Mutating a minibinder against phosphoribosylglycinamide formyltransferase

The target is phosphoribosylglycinamide formyltransferase from Tenacibaculum.

Target sequence: MKKFAVFYSGYGRGVKEIIKDYLNGYLEPELALVFTTNPDTDAFELAKKSGIKTFFLDKRSFQSHKEFEKRILTVLKKEKIDYIFLAGYGFLIRETLLNEYKEKIVNIHPSLLPVFKGLNALQQALEYGVKIVGITTHVVDEGLDTGRILYQEAISVEADDFKQLEYRVFKIGTTLQVKTINRYFI

Starting binder: SMTPKEVLEAYLAEILPYMLAEGIPLDLIKDDAKDYVREKFGDDFDFSEDEDNELQDVLEEAQREFEAAQ

Co-folded model of the target and the binder:
Amino acid sequence: MKKFAVFYSGYGRGVKEIIKDYLNGYLEPELALVFTTNPDTDAFELAKKSGIKTFFLDKRSFQSHKEFEKRILTVLKKEKIDYIFLAGYGFLIRETLLNEYKEKIVNIHPSLLPVFKGLNALQQALEYGVKIVGITTHVVDEGLDTGRILYQEAISVEADDFKQLEYRVFKIGTTLQVKTINRYFI
Amino acid sequence: SMTPKEVLEAYLAEILPYMLAEGIPLDLIKDDAKDYVREKFGDDFDFSEDEDNELQDVLEEAQREFEAAQ
Repeated sequence: MKKFAVFYSGYGRGVKEIIKDYLNGYLEPELALVFTTNPDTDAFELAKKSGIKTFFLDKRSFQSHKEFEKRILTVLKKEKIDYIFLAGYGFLIRETLLNEYKEKIVNIHPSLLPVFKGLNALQQALEYGVKIVGITTHVVDEGLDTGRILYQEAISVEADDFKQLEYRVFKIGTTLQVKTINRYFI
Repeated sequence: SMTPKEVLEAYLAEILPYMLAEGIPLDLIKDDAKDYVREKFGDDFDFSEDEDNELQDVLEEAQREFEAAQ
């Protein structure tokens, strides 16, 4: 049985859905760890209440990103984590984690990569006037949103504003997360 | 070969909108960017006070632009 961790730094909206899907038996690998830099969130509380191991770090307490990642790596090794899923994790994955988890870190991004990388992807899409948007899961490499694409889902732009479209993209993303975890974390 | 300023600008062009969208505080964004440049140019590399203030101004403007676009 493979073990995976989820990482987030924001509100954990996607991570909360991953936890719910895990508790409902929809995920094949074991969700063994929830890591965040923002523990005052519903996702962190849900993980704790559900008996899923939680871990948080205050980024401000580290002299460098390298030392921050070394601390994370220590916990990942202790918990025997095989894979990492990034769902709203705002820091670039750097050498320490990348070298130890080569091909084993997956990110979810709200665009049909390679278009609209990095920058406010969905806002860019709306401003450009595209009629089809989507969401991508991909392996993490040295760059932001540049790694090998695993899965994509597309939807038509039918909503007129950012919030409506963002919500629809989020909902499709919750299904893409399950698909990616079950098919790639093997 | 890129200068430290060019590396900083390239890094921020890539990561800054993403970090803002994820709600990373500006102080952490600044520390992360300086750390990234330091990794590329060596541990002894240091930002001057003027360079640090310029970076702060760039980040504050980017945050204002991001918030206005919401």

Every structure and binding outcome here is a computational prediction, not a measurement.

The binder's Y36 rests against target R94. Does Y36Q leave predicted affinity intact? No, it drops sharply, and the binder can no longer be placed reliably. The aromatic ring probably gives the arginine a broad surface that glutamine cannot supply. Y36 stays.

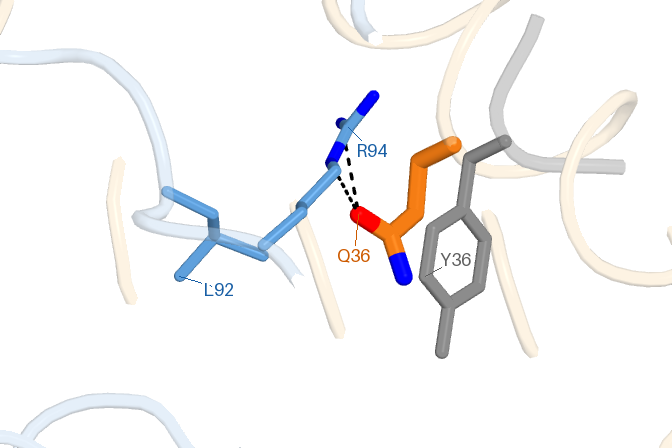
Y36Q beside target L92 and R94, with the old side chain gray, the new one orange and target residues blue. Each close-up shows one of several predicted models, with close polar atoms joined by dashes; the text goes by what most predictions agree on, which may be fewer bonds.

Does P17S, at a proline touching target L119, undermine what the starting design does well? No, it keeps pace in the prediction, but is not adopted. Serine still touches target L119 and hydrogen-bonds to its backbone, and binder F66 also meets that leucine. These gains may merely offset losing proline's rigid ring.

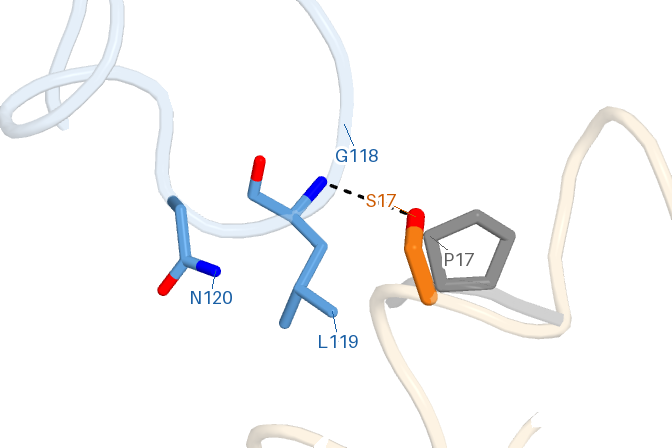
P17S beside target G118, L119 and N120.

Binder L28 lies against target K59 and R60. Does L28V give the target a stronger partner? Yes, a stronger one is predicted, and it becomes the best design so far. Valine keeps those contacts and adds target F91, while binder D32 gains a salt bridge to target K59. The shorter side chain may let helix 2 settle more snugly.

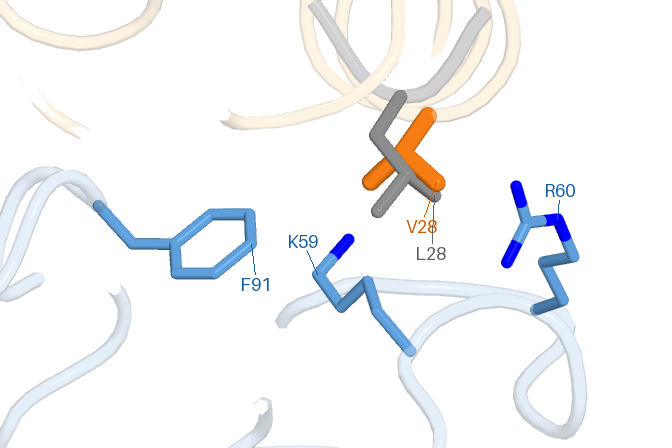
L28V among target K59, R60 and F91.

The binder's loop residue I24 covers target G90 and F91, and its Y36 meets target R94. Is I24L + Y36T affinity-enhancing, reducing or neutral? Strongly reducing, by prediction, so it is dropped. No dependable bound structure emerges. Losing the tyrosine could suffice, as in the first step, leaving the effect of I24L unknown.

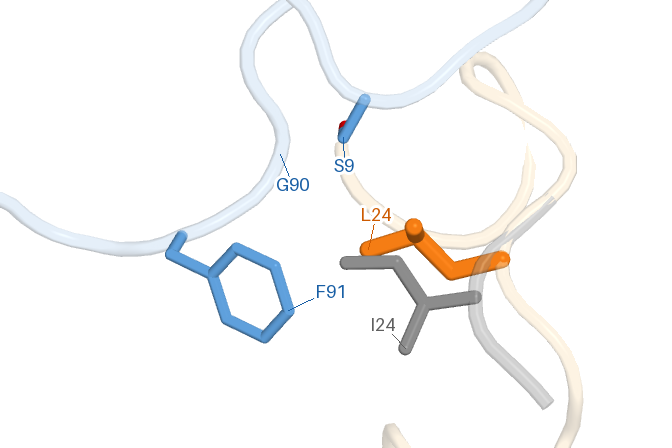
I24L near target S9, G90 and F91.

Binder E22, on helix 1, sits against target G88 and G90. Is the E22Q variant a poorer binder? No, it is modelled as equivalent, and is not kept. Glutamine stays on target G88 and trades G90 for a hydrogen bond to the G10 backbone. The negative charge seems dispensable.

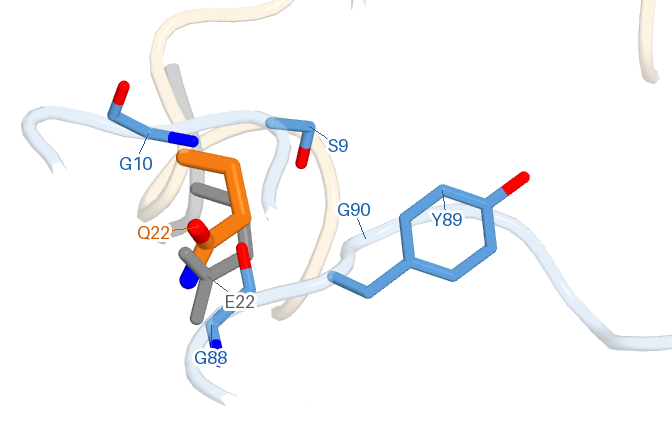
E22Q near target G10, G88 and G90.

Binder Y11 hydrogen-bonds to target R94, and binder F66, on helix 3, leans on target L119. Does affinity survive Y11L + F66R? No, predicted affinity falls steeply, and both are discarded. The leucine only grazes target L92, and the arginine hardly reaches target L119. The lost hydrogen bond, the lost nonpolar contact or both could be responsible.

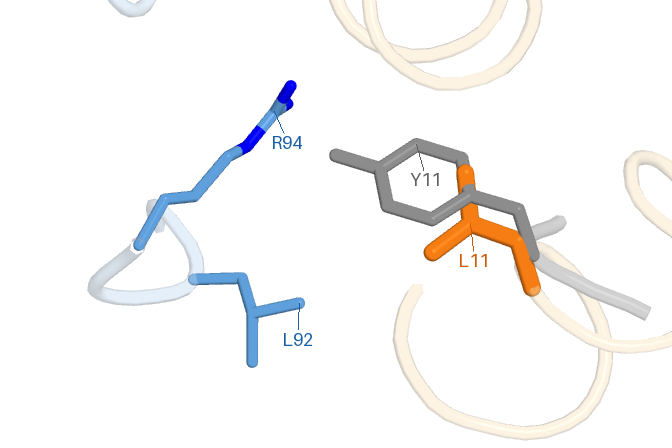
Y11L beside target L92 and R94.

Binder E14 touches target L144 and hydrogen-bonds to its backbone, while binder E22 lies on target G88 and G90. Does E14R + E22T undermine the best design so far? No, it builds on it, improving predicted binding, and both mutations carry forward. Threonine keeps the glycine contacts and hydrogen-bonds to target S9, while arginine brushes target L92 and E142 to L144. Binder I24 also reaches target S9, and binder Y18 leaves target G90 and hydrogen-bonds to H109 and D145. A short polar residue may suit the glycine-rich loops, and a positive one the acidic loop, but neither mutation is tested alone.

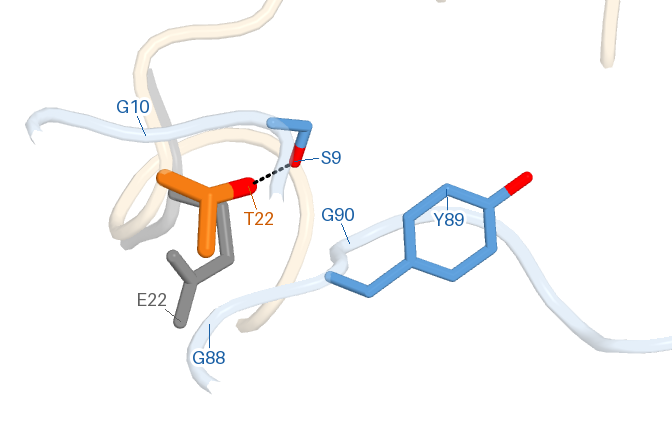
E22T near target S9, G88 and G90.

Would E39S, which removes a salt bridge to target R94, make a stronger partner? No, an equivalent one is predicted, so E39 stays. Serine scarcely reaches the arginine, but binder D32 and D35 also pair with it, perhaps making this bridge redundant. Binder Y18 returns to target G90 and loses its bonds to H109 and D145, suggesting those are not essential either.

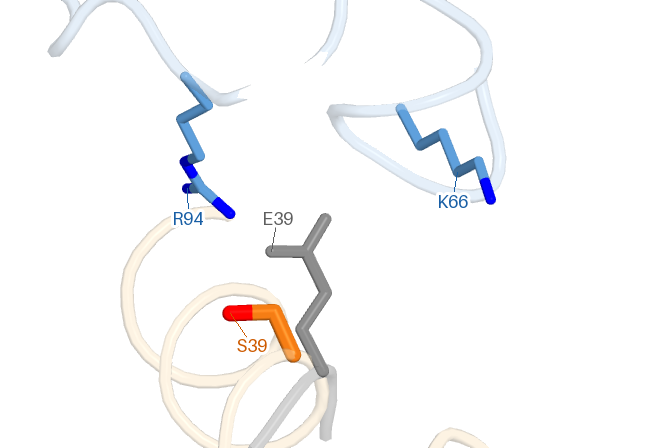
E39S beside target K66 and R94.

On binder helix 1, P17 contacts target L119, A21 skims it, and M19 lies against target F91. How should P17M + M19N + A21V be categorised? As affinity-reducing in the model, so it is set aside. The new methionine and valine both meet target L119, but asparagine exchanges target F91 for a hydrogen bond to the G90 backbone. Binder Y11 loses target L92, and binder Y18 swaps its bonds to target H109 and D145 for contact with Y89 and G90. Reduced nonpolar burial is a plausible cause, though no mutation is isolated.

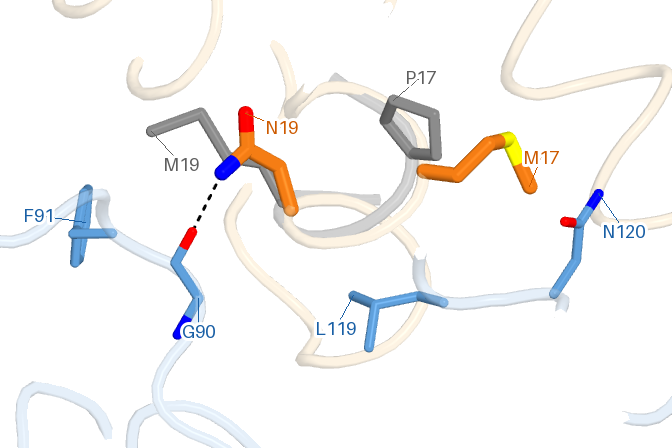
M19N + P17M near target G90, F91 and L119.

Binder R14 lightly touches target L92 and E142 to L144, and binder D27 forms a salt bridge with target R60. Is R14Y + D27W a poorer binder? Yes, it is predicted to be far poorer, and is dropped. Its placement is too uncertain to show contacts. Replacing a charge pair with bulky tryptophan may hurt, as may the tyrosine.

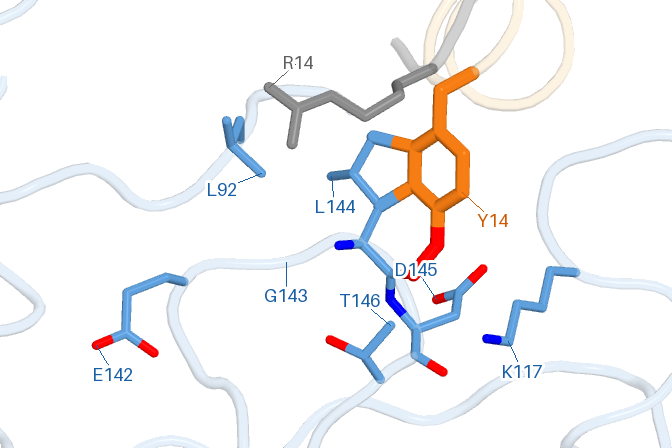
R14Y near target L92, E142, G143 and L144.

Binder P25 grazes target R60, and binder F66 rests on target L119. The binder's D35 touches target S64, hydrogen-bonds to the H65 backbone and pairs with R94. Does P25V + D35Y + F66M leave affinity intact? No, computed affinity plunges, and none is kept. No reliable complex is found. Tyrosine probably cannot reproduce the aspartate's polar network, although the other mutations may contribute.

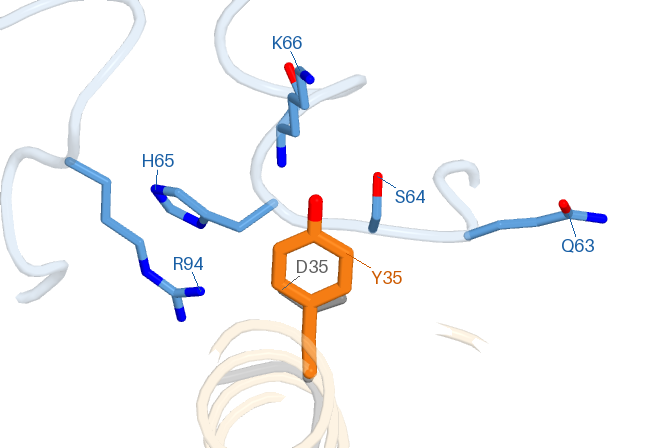
D35Y, laid onto the earlier design's pose, near target S64, H65 and R94.

Binder R14 skims the target's E142 loop, while binder D27 and D35 pair with target R60 and R94. Does R14A + D27N + D35E undermine the best design so far? Yes, severely in the prediction, and it is discarded. The model finds no convincing arrangement. Lost charges could matter, and the longer glutamate may fit poorly, but these causes cannot be separated.

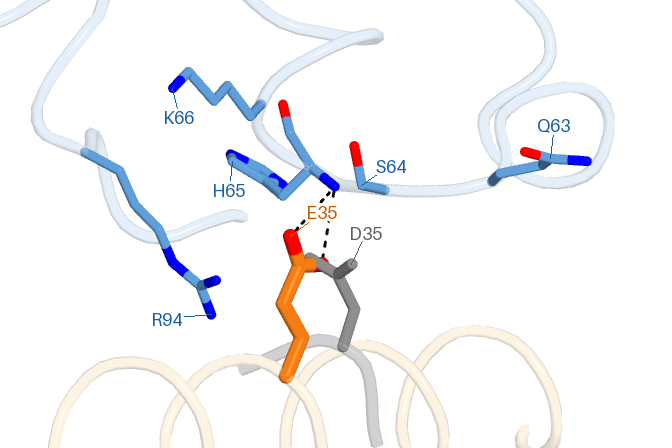
D35E near target S64, H65 and R94.

Binder Y18 hydrogen-bonds to target H109 and D145 and touches G118 and L144. Binder A21 grazes target L119, and binder E61 has no steady target contact. Does Y18K + A21E + E61R offer the target a stronger partner? Yes, by prediction, and all three carry forward. Lysine lies along target G90, hydrogen-bonds to N107 and forms a salt bridge with D145. The glutamate only brushes target L119 and N120, and the arginine makes no lasting contact. Lysine's charge pairing is the likeliest explanation, though untested alone.

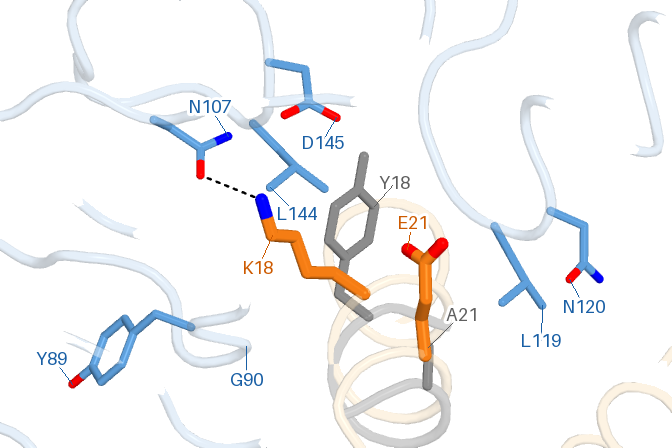
Y18K + A21E near target G90, N107, L119, N120 and D145.

Binder Y11 engages target L92 and R94, binder E21 skims target L119 and N120, and binder I24 covers target S9, G90 and F91. Does Y11N + E21D + I24H count as enhancing, reducing or neutral? It greatly reduces expected affinity and is left behind. There is no trustworthy structure to inspect, but polar replacements at binder positions 11 and 24 may suit the target's nonpolar patch poorly.

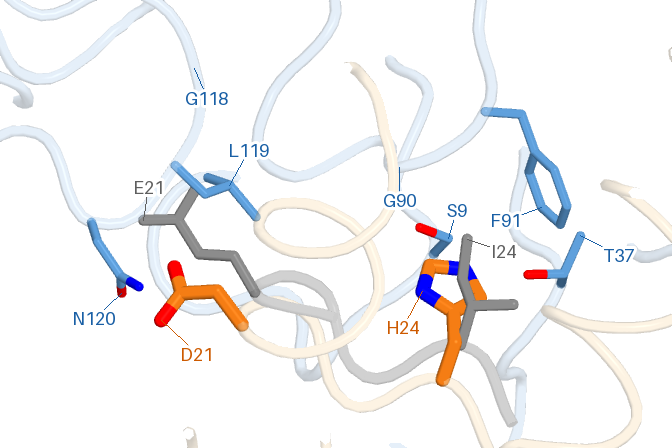
I24H + E21D near target S9, G90, F91, L119 and N120.

Is P25D, at a loop proline that just reaches target R60, a poorer binder? No, it is computed to be equivalent, and P25 stays. Aspartate settles against that arginine and forms a salt bridge. With binder D27 already paired there, another acid may add little.

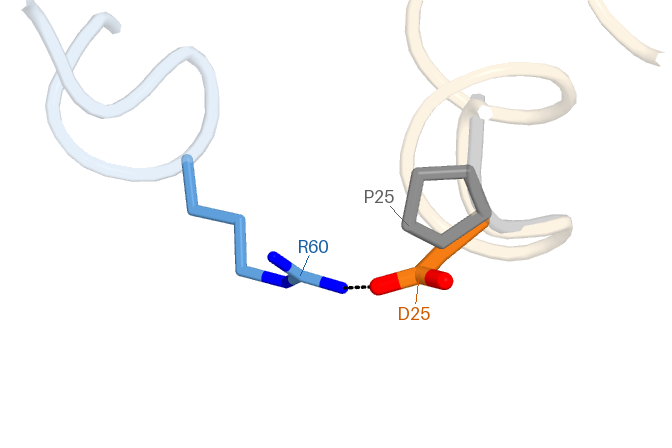
P25D beside target R60.

Binder K18 bonds to target N107 and D145, binder T22 to target S9 and G10, and binder I24 touches target S9, G90 and F91. Does K18I + T22N + I24V preserve affinity? No, predicted affinity falls a long way, and the mutations are dropped. Isoleucine meets target G90 and L144 without lysine's polar bonds, asparagine keeps the backbone bond to target G10 but loses S9, and valine retains only target F91. Any of these losses could contribute.

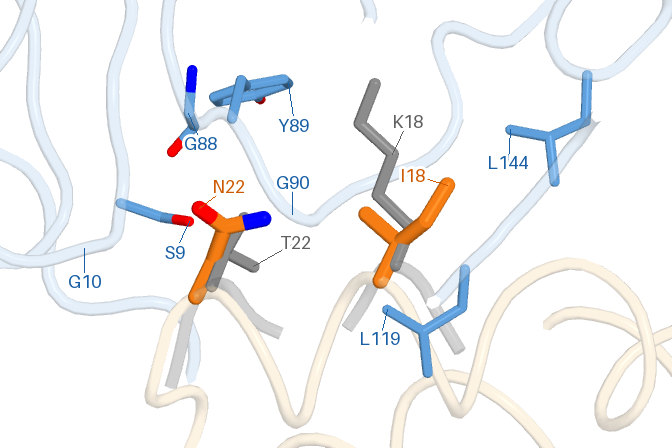
T22N + K18I near target S9, G10, G90 and L144.

The best design overall carries E14R + Y18K + A21E + E22T + L28V + E61R and is predicted to bind far better than the start, with a confidently modelled interface.

Final binder: SMTPKEVLEAYLARILPKMLETGIPLDVIKDDAKDYVREKFGDDFDFSEDEDNELQDVLERAQREFEAAQ

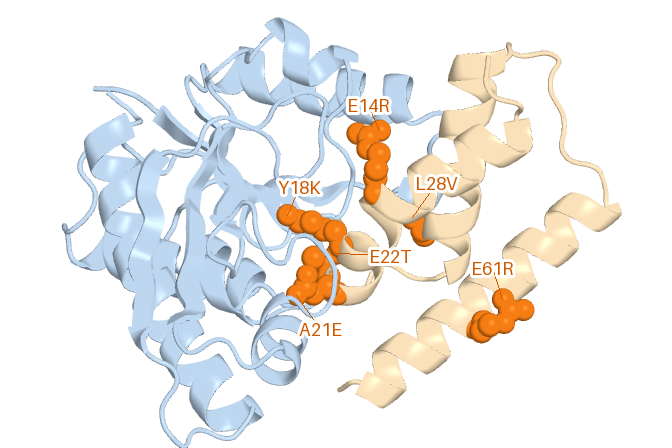
The final complex, with the target pale blue, the binder pale orange and side chains that differ from the start as orange spheres.

What does this target want from a binder? The predictions favor nonpolar cover for target F91, L92 and L144, supplied by binder Y11, I15, M19, I24 and a compact V28. Around target R94 they favor the binder's aromatic Y11 and Y36 and short acidic D32 and D35, with binder D27 pairing with target R60. Helix 1 does best with a positive K18 reaching target D145 and a small hydroxyl-bearing T22 beside target S9, though each arrives with other mutations.

The clearest thing to avoid is losing the ring at binder position 36. Combinations that disturb binder Y11, I24, D27, D35 or F66 also fare badly, with individual blame uncertain. Binder positions 17, 25 and 39 tolerate the small polar replacements tried, but an added hydrogen bond or salt bridge does not by itself promise stronger predicted binding.